# Reshaping a minibinder against ribonuclease H

The starting design is a helical minibinder of 88 residues, modelled against ribonuclease H from Steinernema glaseri. Nothing here is measured: all structures and outcomes are computed predictions.

Target sequence: MLRRRRCSHCGTEVRSAVVYTDGACINNGRNAYAGFGVFWGDDHRNNVSEPFSNGPATKTRAALEAVRHAIKQGVDKDLDCMTIRSDMQYLVNAHTEYVKKWRKNGWKTSRGKLVADGDLHQAIEDLRKNFFVRFEHVPADENGMADQLATQGAEEARGH

Starting design: MTDEEMEKFSIEVEQGKNVEKFLDYIKDDKNFKEFMEWAFDAVGLFDEKMLELLEENKDEYIEKFKKDEGPLPTAKVDADELYKKANQ

On the binder's first helix, Asp3 forms a salt bridge with target Arg111, Ile11 rests on target Pro56, and Glu14 and Gln15 combine packing with hydrogen bonds. Binder residues 41 to 43, on the third helix, meet the target's Ser110, Arg111, Ala116 and Trp102. The binder's Leu45 and sixth helix face the target's Tyr90, Tyr98 and Lys101. Each new design is made from, and compared with, the best so far, called the incumbent.

Design 1. Leucine goes in place of Ala42, whose backbone hydrogen-bonds to that of target Ala116. For this variant, predicted binding deteriorates. The bond survives and leucine adds packing against Ala116, so the contacts alone do not explain the loss.

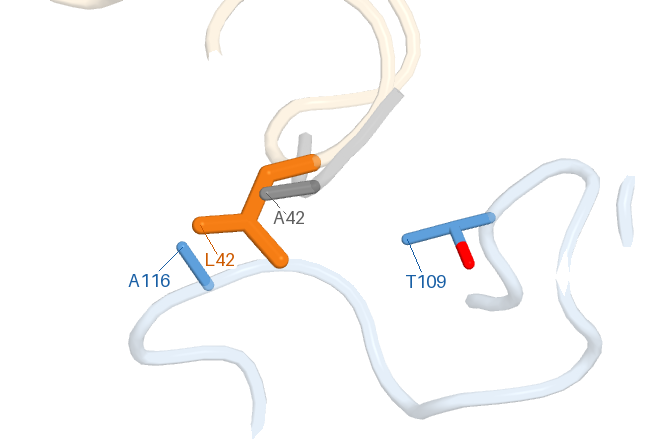
Leucine in place of Ala42 beside target Thr109 and Ala116, with the old side chain gray, the new one orange and target residues blue. Each close-up shows one of several predicted models, with close polar atoms joined by dashes; some don't hold up in repeat predictions, and the text doesn't count them.

Design 2. Histidine goes in place of Ala42, the same backbone partner of target Ala116. Predicted affinity is severely compromised. The binder no longer takes a reliable pose, perhaps because a bulky ring fits poorly where two backbones come so close.

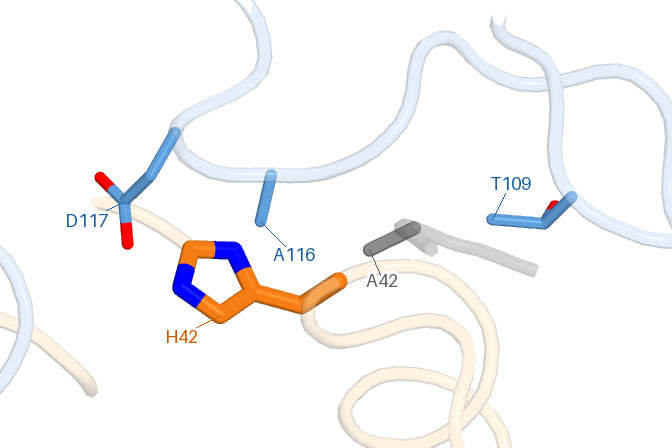
Histidine in place of Ala42, with target Thr109, Ala116 and Asp117.

Design 3. Threonine goes in place of Lys17, a loop residue that hydrogen-bonds to the backbone of target Arg30. The predicted outcome is essentially no change in affinity, and lysine stays. Threonine loses the bond and only grazes target Asn27, suggesting that this bond contributes little.

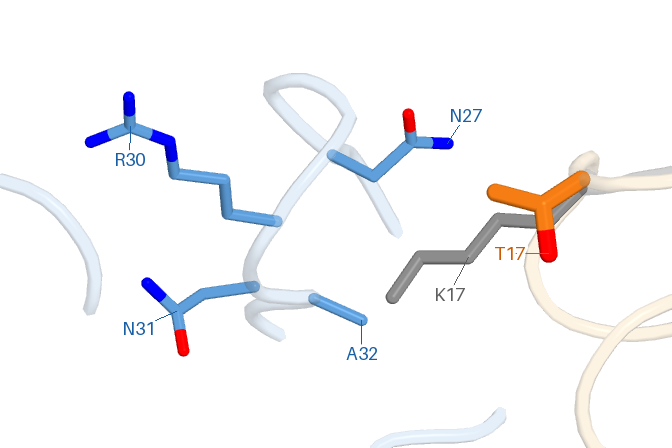
Threonine in place of Lys17, with target Asn27, Arg30, Asn31 and Ala32.

Design 4. Four replacements come together: histidine in place of Glu14, isoleucine in place of both Ala42 and Pro73, and tryptophan in place of Met50. Glu14 lies against target Thr58 and hydrogen-bonds to target Thr60, Ala42 has its backbone bond, and the others lack steady contacts. Modelled binding deteriorates. Ile42 adds packing on target Ala116, and Ile73 on target Thr60 and Tyr90, while Trp50 stays unengaged. His14 merely brushes the two threonines, a plausible cost, though no replacement can be blamed individually.

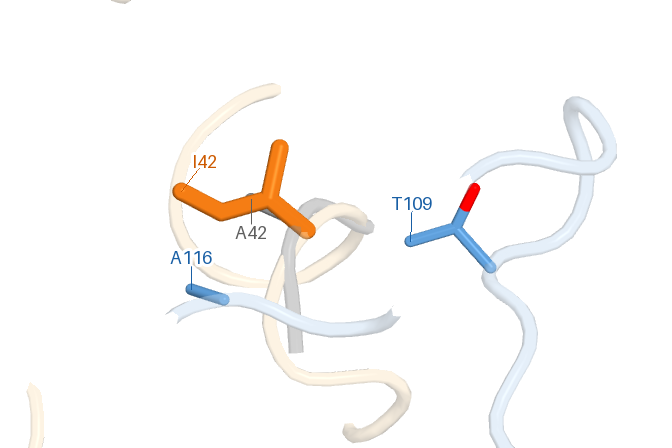
Isoleucine in place of Ala42, with target Thr109 and Ala116.

Design 5. Lysine goes in place of Gln15, which nestles against target Cys25 and Ala32, hydrogen-bonds to the backbone of target Ala57, and bonds through its own backbone to target Asn27. Expected affinity is badly compromised. No trustworthy pose emerges. A charged amine is probably a poor substitute for a neutral amide that can both donate and accept hydrogen bonds.

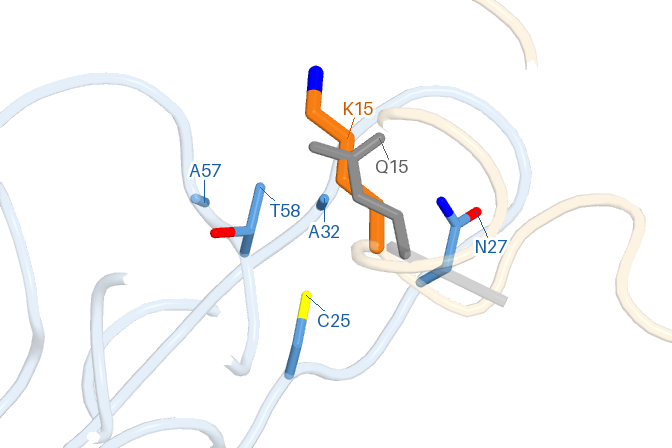
Lysine in place of Gln15, with target Cys25, Asn27, Ala32, Ala57 and Thr58.

Design 6. Isoleucine goes in place of Val43, whose backbone hydrogen-bonds to target Trp102. The predicted outcome is a gain of affinity, making this the incumbent. Isoleucine keeps the bond and reaches target Tyr90, where its extra carbon likely helps cover the aromatic ring. Elsewhere, binder Lys17 now touches target Asn31, and binder Asp80 meets target Asn93.

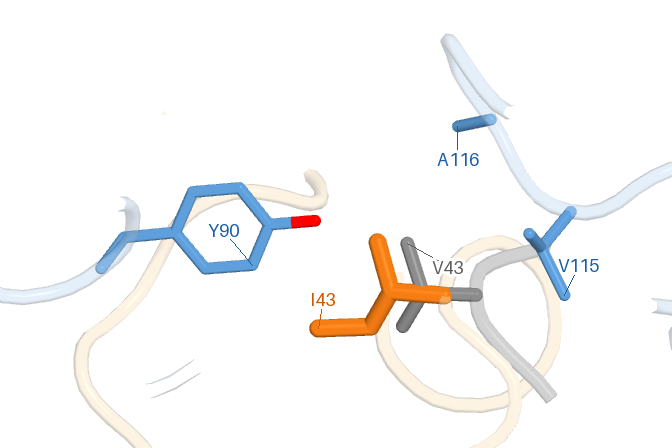
Isoleucine in place of Val43, with target Tyr90, Val115 and Ala116.

Design 7. Methionine goes in place of Gln15, the partner of target Cys25, Asn27, Ala32 and Ala57. Binding is predicted to deteriorate. Only the packing on Ala32 remains. Methionine is similar in size but has no amide, so together with the lysine result this suggests that the site depends on glutamine's hydrogen bonding.

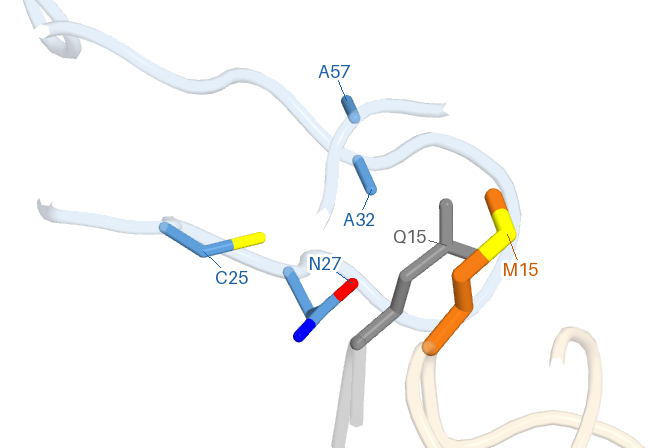
Methionine in place of Gln15, with target Cys25, Asn27, Ala32 and Ala57.

Design 8. Isoleucine goes in place of Glu14, which touches target Thr58 and hydrogen-bonds to target Thr60. Computed affinity is heavily compromised. The pose becomes uncertain, so new contacts cannot be read. Isoleucine's side chain cannot hydrogen-bond, and the earlier histidine also lost that link, hinting that the carboxylate matters.

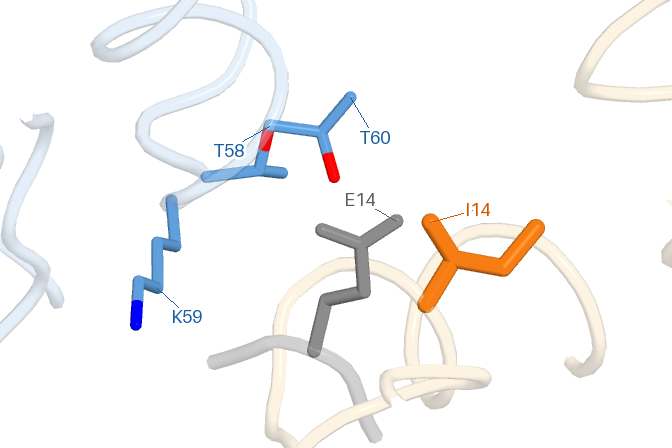
Isoleucine in place of Glu14, laid onto the earlier design's pose, with target Thr58, Lys59 and Thr60.

Design 9. Leucine goes in place of Gly70, a loop residue with no lasting target contact. The predicted outcome is a large gain of affinity, and Leu70 joins Ile43 in the incumbent. Leucine itself only skims target Lys59, Thr60 and Met88. Elsewhere, the backbone of binder Gly44 bonds to target Asn105, and binder Pro73 and Lys76 gain packing on target Tyr90 and Tyr98, respectively. The salt bridge from binder Asp41 to target Arg111 disappears, as does the packing recently gained by binder Ile43 and Asp80. Replacing flexible glycine may steady the loop and reseat the binder.

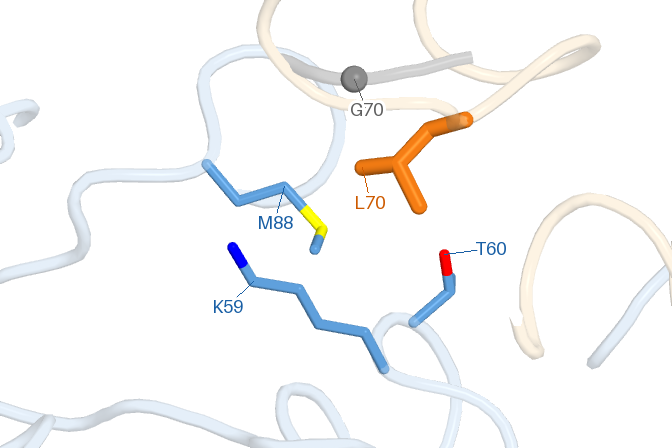
Leucine in place of Gly70, with the old binder laid onto the new pose beside target Lys59, Thr60 and Met88.

Design 10. Glutamine goes in place of Lys76, which lies against target Tyr90 and Tyr98. Predicted binding persists about unchanged, and the incumbent stays. Glutamine touches both rings too, although binder Asp41 loses its bond to the backbone of target Ser110. The positive charge at position 76 appears dispensable.

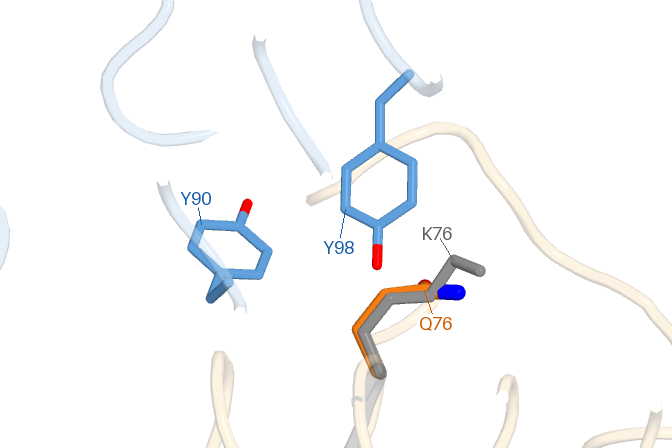
Glutamine in place of Lys76, with target Tyr90 and Tyr98.

Design 11. Leucine goes in place of Val19, a second-helix residue without steady target contact. Predicted affinity is sharply compromised. Leucine does not engage the target either. Binder Ile43 regains target Tyr90, but binder Gly44 loses target Asn105 and binder Lys76 loses target Tyr98. Altered packing within the binder may be shifting its binding face.

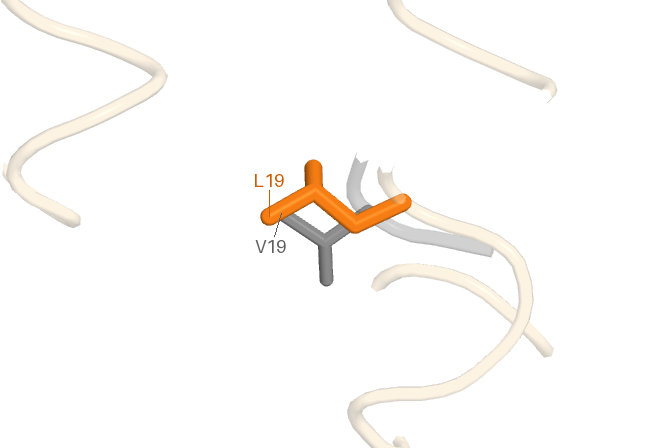
Leucine in place of Val19, with no target residue near enough to draw.

Design 12. Leucine goes in place of Tyr61, on the fifth helix and likewise without a regular target partner. The predicted outcome is a loss of affinity. Leucine gains no partner, and the contacts offer no explanation; the ring may help support the binder's fold.

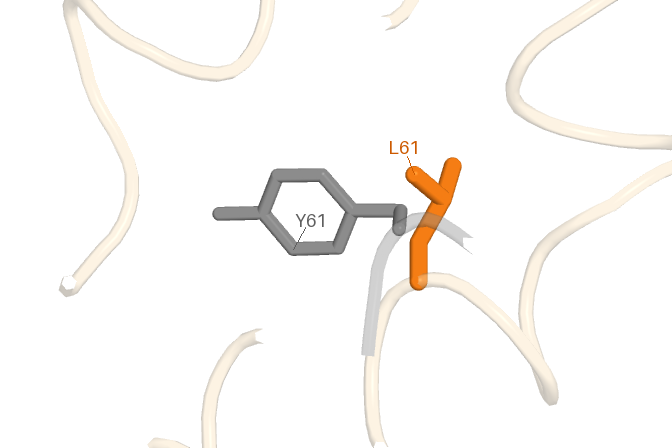
Leucine in place of Tyr61, with no target residue close enough to show.

Design 13. This design puts leucine in place of Val19, valine in place of Ile26, lysine in place of Met50 and glutamine in place of Lys76. Of these, only Lys76 steadily touches the target, at Tyr90 and Tyr98. Modelled binding improves, and all four enter the incumbent. Gln76 keeps both tyrosines and binder Ile43 regains target Tyr90, although Lys50 sits near the like charge of target Lys101. The smaller Val26 might accommodate Leu19, which was harmful alone, but no single replacement can take the credit.

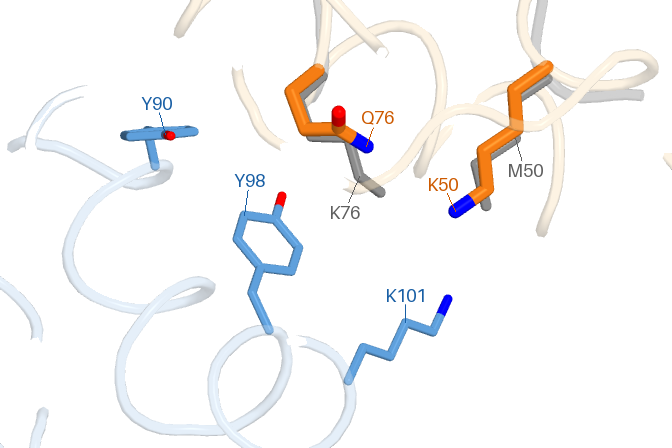
Glutamine in place of Lys76 and lysine in place of Met50, with target Tyr90, Tyr98 and Lys101.

Design 14. Phenylalanine goes in place of Leu70, which lightly touches target Lys59, Thr60 and Met88. Expected affinity is severely compromised. The ring presses against Lys59, while binder Glu14 loses its bond to the backbone of target Thr60, and binder Asp41 and Ile43 lose packing on target Ser110 and Tyr90, respectively. The larger, stiffer side chain may lever the binder out of position.

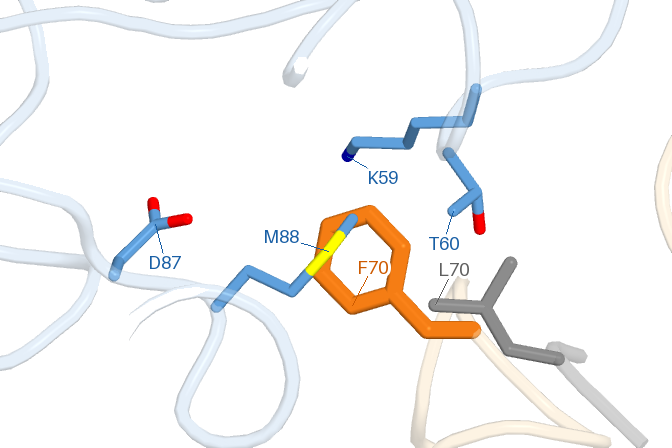
Phenylalanine in place of Leu70, with target Lys59, Thr60, Asp87 and Met88.

Design 15. Glycine goes in place of Asp3, arginine in place of Lys17, serine in place of Ala42 and glutamate in place of Gln76. In that order, the old residues contact the target's Arg111, Arg30, Ala116, and Tyr90 with Tyr98. The predicted outcome is a large loss of affinity. Gly3 gives up the salt bridge, Arg17 trades its hydrogen bond for packing on target Asn27, Ser42 keeps the backbone bond, and Glu76 retains only Tyr98. The contacts lost in design 14 vanish here too. Several costs may add up, but they cannot be separated.

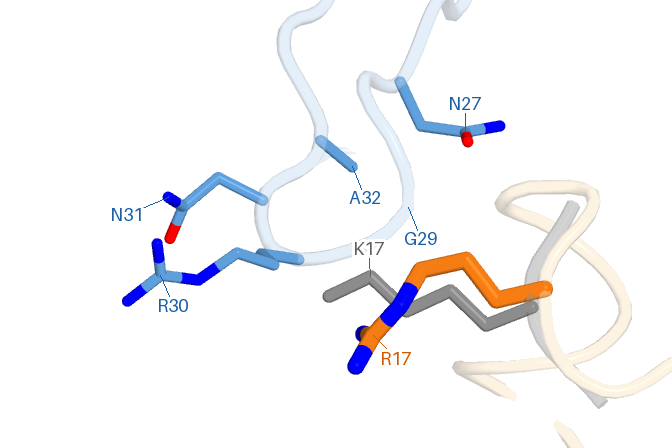
Arginine in place of Lys17, with target Asn27, Gly29, Arg30, Asn31 and Ala32.

Design 16. Threonine goes in place of Asp3, which packs against target Arg111 and pairs with its charge. Binding is predicted to deteriorate. Neutral threonine hardly reaches the arginine, and binder Glu14, Asp41 and Ile43 lose the same contacts again. The salt bridge probably helps hold the wider interface in register.

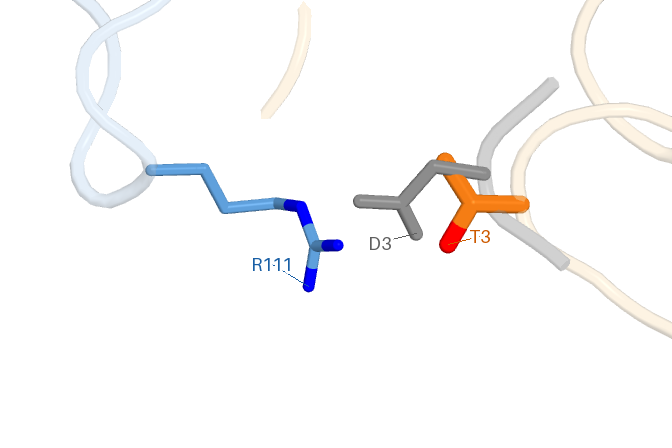
Threonine in place of Asp3, with target Arg111.

The best overall is design 13, which is predicted to bind far better than the start and has a confidently modelled interface. It carries Leu19, Val26, Ile43, Lys50, Leu70 and Gln76.

Final design: MTDEEMEKFSIEVEQGKNLEKFLDYVKDDKNFKEFMEWAFDAIGLFDEKKLELLEENKDEYIEKFKKDELPLPTAQVDADELYKKANQ

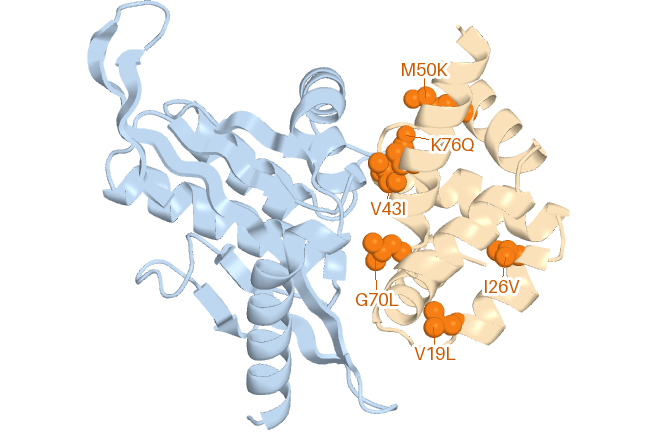
The final complex, with the target pale blue, the binder pale orange and side chains that differ from the start as orange spheres.

So what does this target want? On the binder's first helix, the predictions favor specific polar partners: aspartate at 3 for target Arg111, glutamate at 14 for target Thr60, and glutamine at 15 for the backbone of target Ala57. On the third helix, they favor keeping Asp41 by target Ser110, a small alanine at 42, and isoleucine at 43 to reach target Tyr90. The binder's Leu45, Pro73, Val77 and Asp80 help cover the target's Tyr90 and Tyr98, as does either lysine or glutamine at 76. At binder position 70, leucine is preferred to both glycine and phenylalanine.

The predictions argue against bulk at binder position 42, hydrophobic replacements at 14 or 15, lysine at 15, and removing the charge at 3. Away from the interface, they favor keeping the binder's Tyr61 and using Leu19 only with its accompanying replacements.